Q: The target is acyl carrier protein from Hymenobacter terrenus: MTSATAFAPRSLQQQVLRIIGQRKSLRVRSLRLNLRLTQLYFDLLDVVDIILELESCFHITIPDDVPFVTLGDFVNYVATHTTPPAKR

The starting antibody Fv, numbered sequentially along each chain, is: VH: EVQLVESGGGLIQPGGSLRLSCSASEFTLGYHIDTWVRQAPGKGLEWVSIIFGKTNINYADSVKGRFSISRDDSRNTLYLQMNSLRAEDTAVYYCARLLIEQLRGGRLRLLFIWGQGTMVTVSS VL: QSALTQPPSASGSPGQSVTISCTGTRSDVGNNKTFSWYQQHPGKAPKLIISENSRRPSGVPARFSGSKSGNRASLTVSGLQTEDEADYYCSSIDYFEQSMVFGTGTKVTVL

Folding the sequences together gives this model.
Amino acid sequence: MTSATAFAPRSLQQQVLRIIGQRKSLRVRSLRLNLRLTQLYFDLLDVVDIILELESCFHITIPDDVPFVTLGDFVNYVATHTTPPAKR
Amino acid sequence: EVQLVESGGGLIQPGGSLRLSCSASEFTLGYHIDTWVRQAPGKGLEWVSIIFGKTNINYADSVKGRFSISRDDSRNTLYLQMNSLRAEDTAVYYCARLLIEQLRGGRLRLLFIWGQGTMVTVSS
Amino acid sequence: QSALTQPPSASGSPGQSVTISCTGTRSDVGNNKTFSWYQQHPGKAPKLIISENSRRPSGVPARFSGSKSGNRASLTVSGLQTEDEADYYCSSIDYFEQSMVFGTGTKVTVL
């Protein structure tokens, strides 16, 4: 693991891309971080459903003023806002 | 069943200001989108303003700089502040709320709820 | 601002079908848009009859159907009845542009 910034772990990236891809029955391997949501023909319901599923899966809150334009935007947001597991 | 009720319409002279309110009968939990839509007498529907969530706001070009949308979630109320009113702003103003409803099985759907409208007349 | 173009009028006899088109402008390709349709009787607020391109809200008769292909949406009223005489508007919300637009409206007459 070589991330020194908001670079996402590979397993987290795969989870986020899977959530996004299932809206259009796309495999993770066909998804690139620089793809724009408009290039995949996502509509309003798709975006909201992704946001809500990410909030549930990662236990985060996603403000409605975050500009999600690319798939990488989702991955980066989750990676930078995911709480580390508690040690107890 | 959620109902929206507009108020604050009336007769005003050109250049005047008016504040419209839209009260919802039940609090809306979660994500929702609120809009103002107007209809001049004998004309079609015209979008005026939209607020996405809490901070994403946009306006039709015809009202930018003169109208301001806001939302008070503690009172479950949407507002439209209208300044520098013109005769062409004469219309019935509707508020509308887009709810995102979760169906059985977790599938989402959009439900768009309209108020009954409040009349704004801008005339000398 | 984008506009949605509809025919100004359409007509049919009771029991026939009427289809209303709704087309986006060339500067706004609607492939990622969600279209809705509203029915409005004189003096009344608009009523949603189709959402999400083709979904009928509860209480809307099955004779109303909607479809979408690219930037073009269509509303079909089959089995036309006298009470279907009204104005019909399409609408879309664009998430990425944070905007909403209405069609020019179509007056449906039942002959």

A: None of these binders has been made or assayed; all structures and outcomes are predictions.

Q: What does heavy N56M do?

A: It is predicted to strengthen binding greatly, and it is carried forward. In CDR-H2, heavy Asn56 rests only against target Asp65, whereas methionine also reaches Val66 and Pro67. A longer, flexible, nonpolar side chain probably suits this part of the target loop. Elsewhere, heavy Lys54 and light Tyr95 gain hydrogen bonds to the same loop, while light Asn31 leaves target Tyr41.

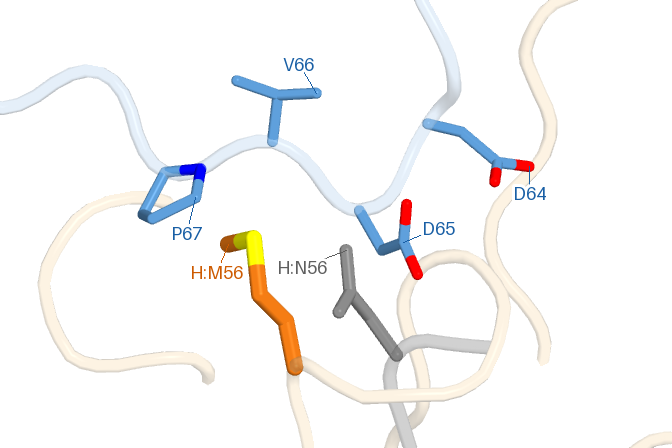
Heavy N56M beside target Asp64, Asp65, Val66 and Pro67, with the old side chain gray, the new one orange and target residues blue. These views use one predicted model apiece and draw its polar contacts as dashes; the text goes by what most predictions agree on, which may be fewer bonds.

Q: How about light N53D?

A: The variant ranks about the same, so the edit is not kept. Neither asparagine nor aspartate makes a lasting target contact from this CDR-L2 position. A hydrogen bond from light Thr34 to target Asp43 disappears at no apparent cost.

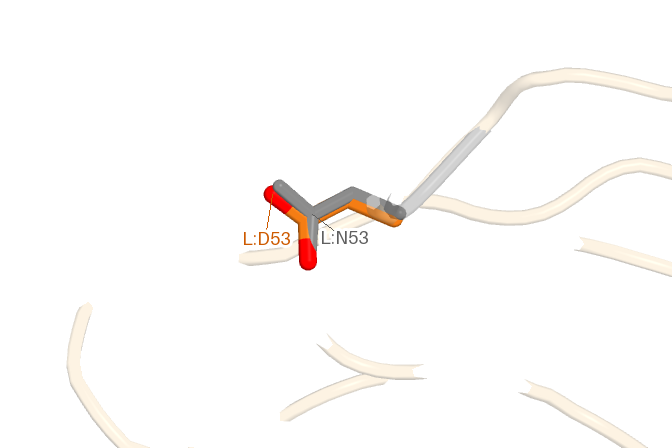
Light N53D, with the old binder overlaid on the new pose and no target residue near enough to draw.

Q: And heavy G53L, in CDR-H2?

A: It scores below the best design so far. The glycine backbone hydrogen-bonds to target Asp64, while leucine only leans against that residue. The pose shifts, and despite some new contacts, heavy Tyr31 loses target Val48 and heavy Ile33 loses target Leu44. There may be too little room here for a bulky side chain.

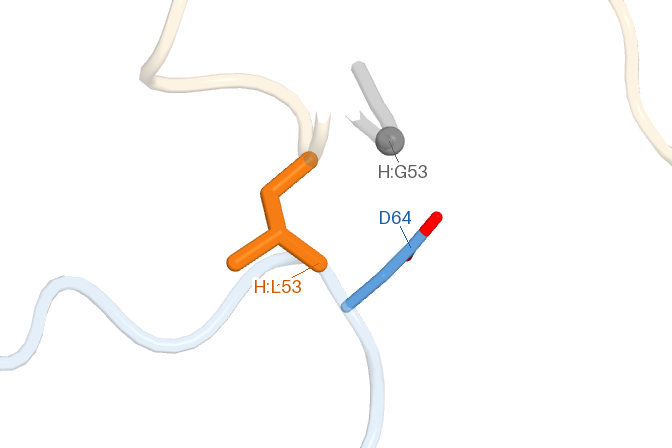
Heavy G53L beside target Asp64, with the old binder overlaid on the new pose.

Q: What happens with heavy Y31I and heavy G53A together?

A: The modelled interface deteriorates. In CDR-H1, heavy Tyr31 touches target Val48, Ile51 and Asp64, but isoleucine keeps only Val48. Heavy Ala53 lies against target Asp64 and Asp65 without glycine's backbone hydrogen bond, and heavy Lys54 and Thr55 each lose a bond to Asp65. Either edit could be responsible, and neither is kept.

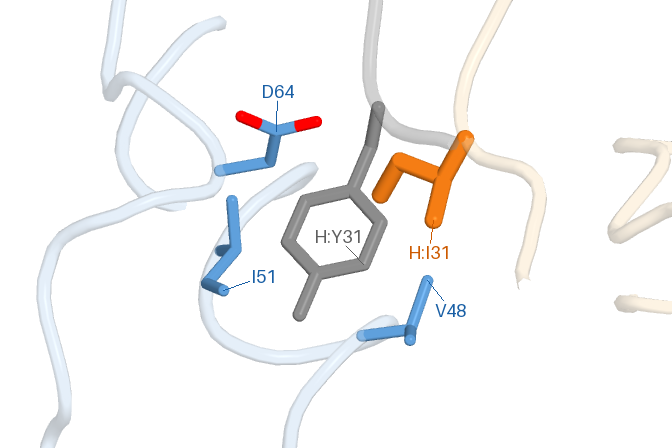
Heavy Y31I with target Val48, Ile51 and Asp64.

Q: How does light N32S fare?

A: It ranks far better and becomes the best design so far. In CDR-L1, light Asn32 sits against target Tyr41 and hydrogen-bonds to its backbone, whereas serine merely grazes target Asp43. Light Arg26 now bonds to Tyr41, and heavy Ile100 and Gln102 reach target Leu44 and Leu52, respectively, though some light-chain contacts vanish. Serine's own contacts do not explain the gain; perhaps its smaller size lets the surrounding loops settle better.

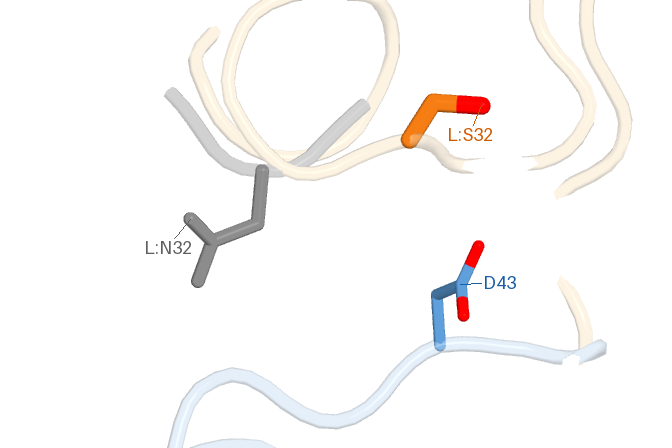
Light N32S near target Asp43, with the old binder overlaid on the new pose.

Q: What about heavy T55S with heavy Q102R?

A: The modelled interface improves, and both edits are carried forward. Heavy Ser55 keeps threonine's hydrogen bonds to target Asp65. In CDR-H3, heavy Arg102 lies against target Leu52 as glutamine does, and adds a salt bridge to target Asp49. Light Lys33 also gains a salt bridge to target Asp43, and the heavy His32 backbone bonds to target Asp64. Positive charge plausibly suits this acidic surface, although the two edits cannot be credited separately.

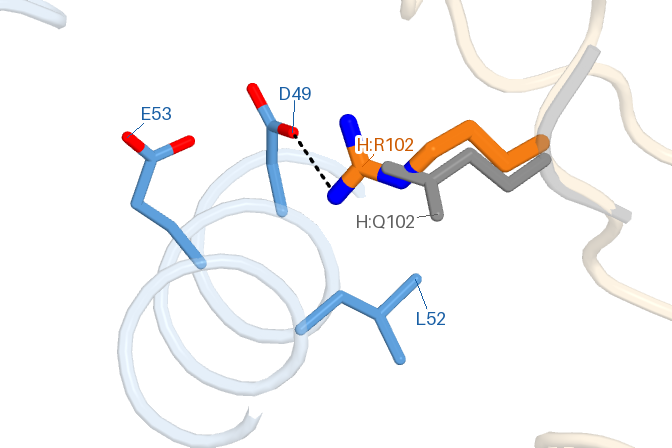
Heavy Q102R with target Asp49, Leu52 and Glu53.

Q: What is the effect of heavy G30L?

A: It is computed to be roughly neutral, so glycine stays. Both residues only brush target Asp64, which suggests that leucine finds no useful surface at this CDR-H1 position.

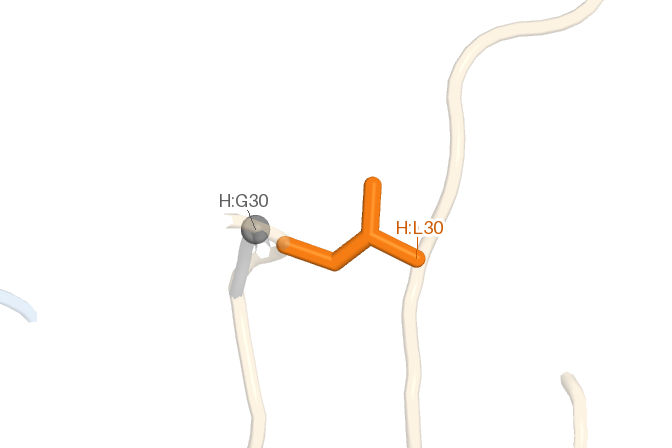
Heavy G30L, with no target residue near enough to draw.

Q: And light K33W?

A: This edit is predicted to weaken binding sharply. Light Lys33 forms salt bridges with target Asp43 and Asp46. Tryptophan keeps the backbone hydrogen bond to Asp43 and the packing against target Asp43 and Leu45, but has no charge to offer. The salt bridges apparently matter far more than any repulsion between the lysine and nearby target Lys24.

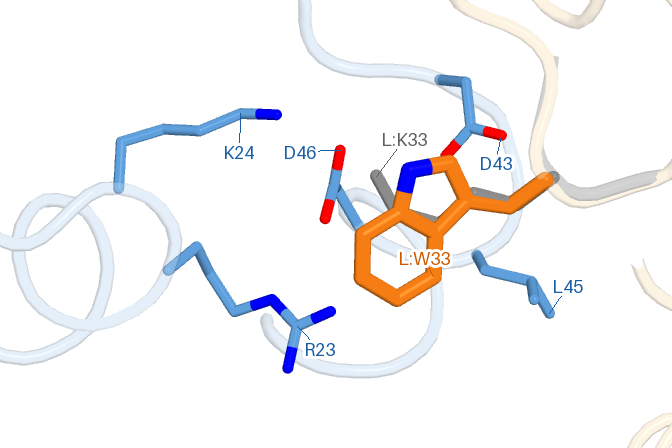
Light K33W with target Arg23, Lys24, Asp43, Leu45 and Asp46.

Q: Where does a variant with heavy F52Y and light S32Y land?

A: It scores far below the best design so far. Heavy residue 52 makes only glancing contact either way, while light Tyr32 settles against target Tyr41, which serine does not. Meanwhile, the backbones of heavy His32, Lys54 and Ser55 lose their hydrogen bonds to target Asp64 and Asp65. Added bulk may disturb the fit, but it is unclear at which position.

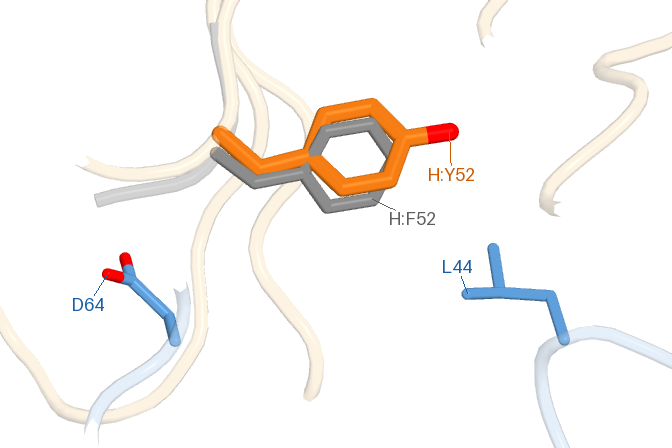
Heavy F52Y with target Leu44 and Asp64.

Q: What does heavy I100Y do in CDR-H3?

A: It is computed to be unfavorable. Heavy Ile100 covers target Leu44 and Val48; tyrosine keeps Val48 but trades Leu44 for Leu45. Heavy Tyr31 and Leu108 gain contacts without rescuing the variant, so a compact aliphatic side chain seems to fit this hydrophobic patch better.

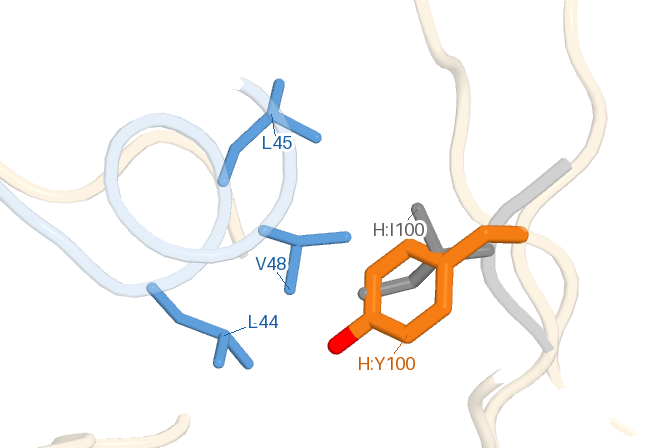
Heavy I100Y with target Leu44, Leu45 and Val48.

Q: What about heavy Y31I by itself?

A: The variant ranks worse. Isoleucine still touches target Val48 and Asp64, though neighboring heavy His32 loses its backbone hydrogen bond to Asp64. The contacts give no firm explanation; the broad tyrosine ring may simply cover this surface better.

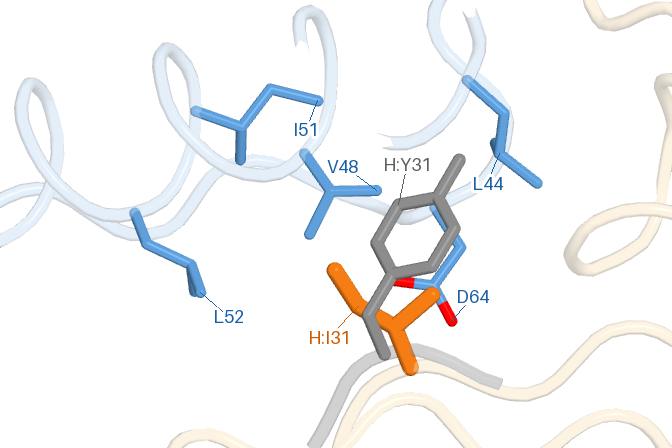
Heavy Y31I with target Leu44, Val48, Ile51, Leu52 and Asp64.

Q: And heavy Y31I combined with light T34L?

A: The pair is predicted to weaken binding. Heavy Ile31 again keeps tyrosine's partners while the heavy His32 bond disappears. Light Thr34 rests on target Leu44, whereas leucine meets target Asp43 and Leu45, and several other contacts rearrange. Since heavy Y31I is unfavorable alone, the light edit's own effect is uncertain, but it does not make up the loss.

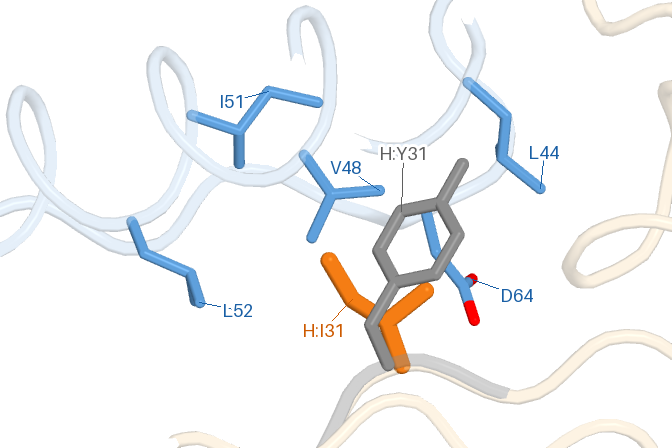
Heavy Y31I amid target Leu44, Val48, Ile51, Leu52 and Asp64.

Q: How does heavy K54G compare?

A: It scores about level with the best design so far, and lysine stays. Heavy Lys54 hydrogen-bonds to target Asp65 through its backbone, while glycine hardly reaches it. Heavy His32 and Ser55 also lose their bonds to target Asp64 and Asp65. These bonds seem dispensable here, which cautions against blaming other setbacks on their loss alone.

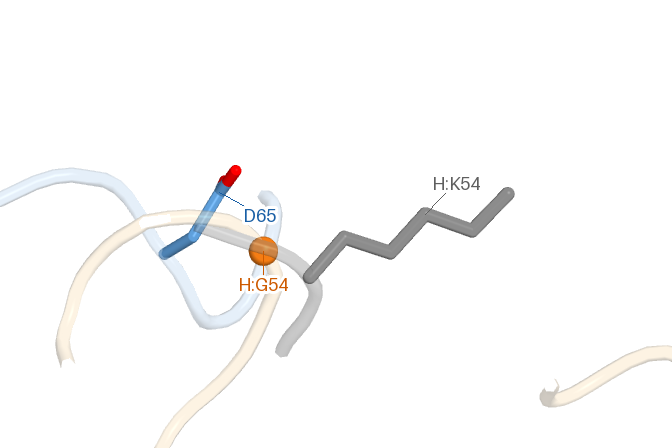
Heavy K54G beside target Asp65.

Q: What follows from heavy L108I plus heavy L110Y?

A: The modelled interface deteriorates badly. Heavy Leu108 lies across target Leu45, Val48 and Asp49, but isoleucine touches Asp49 and Leu52. Heavy Tyr110 keeps leucine's contact with target Leu45, while heavy Ile100 loses target Leu44. CDR-H3 probably fits the hydrophobic helix face less snugly, though neither edit can be singled out.

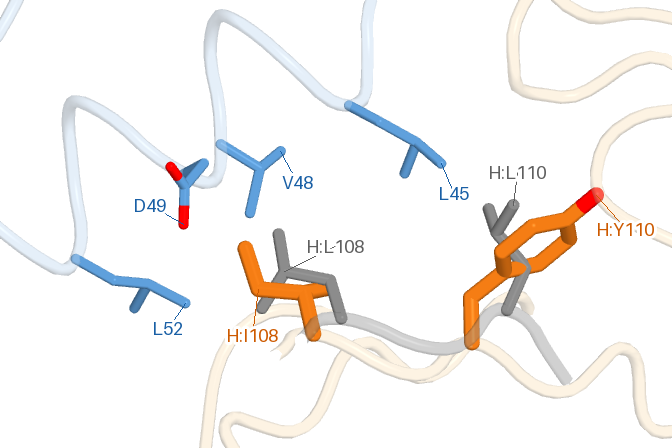
Heavy L108I and L110Y with target Leu45, Val48, Asp49 and Leu52.

Q: What about light Y95L, in CDR-L3?

A: It ranks worse. Light Tyr95 nestles against target Leu44 and Val47 and hydrogen-bonds to the backbone of target Val66 and Phe68. With leucine the pose shifts, and the residue instead meets target Asp43, Leu44 and Leu45, bonding backbone to backbone with Leu44. Tyrosine's ring and hydroxyl likely tie the target's helix and loop together as leucine cannot.

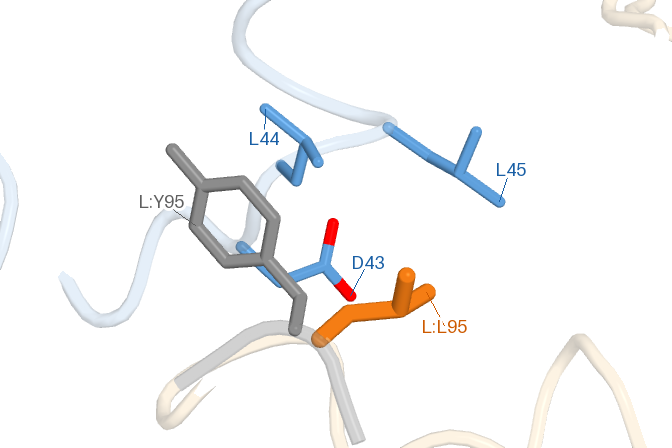
Light Y95L with target Asp43, Leu44 and Leu45, the old binder overlaid on the new pose.

Q: And heavy G106S?

A: Predicted binding is essentially unchanged, so the edit is not adopted. Glycine and serine both just skim target Asp49. Heavy Arg102 gains a contact with target Glu53, to no evident benefit.

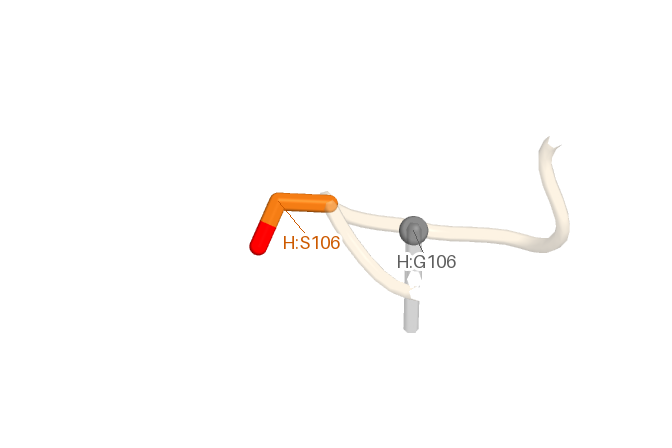
Heavy G106S, with no target residue close enough to show.

Q: How does heavy M56Y turn out?

A: It is computed to be highly unfavorable. Heavy Met56 lies along target Asp65 and Pro67, while tyrosine loses both and only grazes target Phe68. Backbone hydrogen bonds from heavy His32, Lys54 and Ser55 also go. Asparagine and tyrosine each fare far worse than methionine, suggesting that this site needs both reach and flexibility.

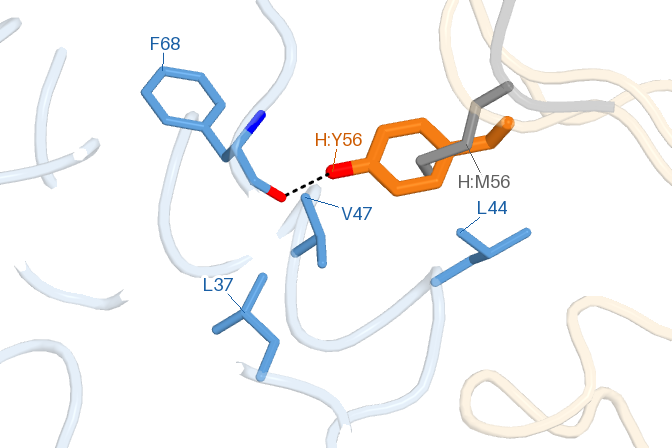
Heavy M56Y with target Leu37, Leu44, Val47 and Phe68, the old binder overlaid on the new pose.

Q: What do heavy F52L and heavy L108D do together?

A: The variant ranks far worse. Heavy residue 52 remains at the fringe of contact. Heavy Asp108 gives up leucine's packing against target Leu45, Val48 and Asp49 and puts a negative charge beside Asp49. The salt bridges from heavy Arg102 to target Asp49 and from light Lys33 to target Asp43 both break. Repulsion and lost packing are plausible causes, but heavy F52L may contribute.

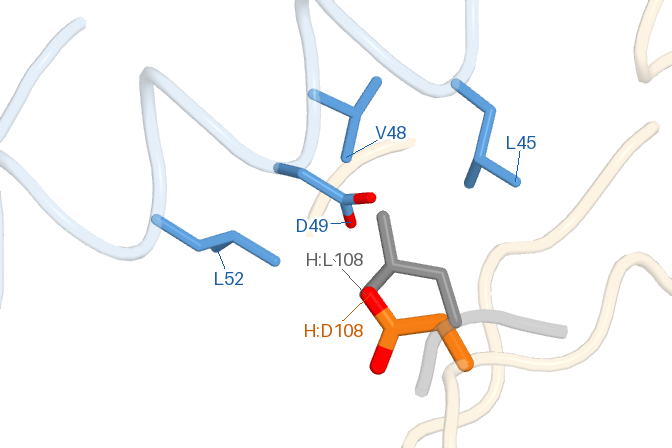
Heavy L108D with target Leu45, Val48, Asp49 and Leu52.

Q: Which design is best overall?

A: The one carrying heavy T55S, N56M and Q102R with light N32S. It scores far above the start, and its interface is predicted with confidence. Its sequence is: VH: EVQLVESGGGLIQPGGSLRLSCSASEFTLGYHIDTWVRQAPGKGLEWVSIIFGKSMINYADSVKGRFSISRDDSRNTLYLQMNSLRAEDTAVYYCARLLIERLRGGRLRLLFIWGQGTMVTVSS VL: QSALTQPPSASGSPGQSVTISCTGTRSDVGNSKTFSWYQQHPGKAPKLIISENSRRPSGVPARFSGSKSGNRASLTVSGLQTEDEADYYCSSIDYFEQSMVFGTGTKVTVL

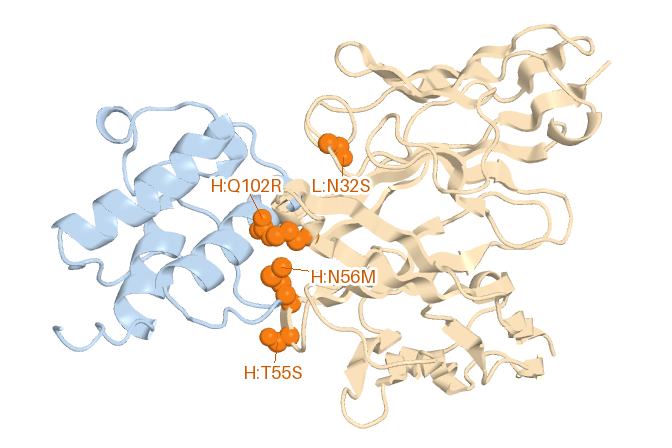
The whole final complex, with the target pale blue, the binder pale orange and side chains that differ from the start as orange spheres.

Q: What does this target want from a binder?

A: The predictions favor nonpolar cover for the helix face formed by target Leu44, Leu45 and Val48, supplied by aliphatic heavy Ile33, Ile100, Leu108 and Leu110 and aromatic heavy Tyr31. Around that face they favor positive charge, with light Lys33 pairing with target Asp43 and Asp46 and, less certainly, heavy Arg102 with target Asp49.

Along the target loop from Asp64 to Phe68, they favor flexible methionine at heavy 56, glycine at heavy 53, and tyrosine at light 95 to both pack and hydrogen-bond. A small serine is preferred at light 32, while light Arg26 and Asn31 hold target Tyr41 and light Phe96 covers target Leu37, Thr38 and Phe42.

The predictions argue against removing the charge at light 33, swapping heavy Tyr31 or light Tyr95 for an aliphatic residue, and adding bulk at heavy 53, 56 or 100. Negative charge near target Asp49 also looks risky, though that evidence comes from paired edits. The edits at heavy 30, 54 and 106 and light 53 make little predicted difference.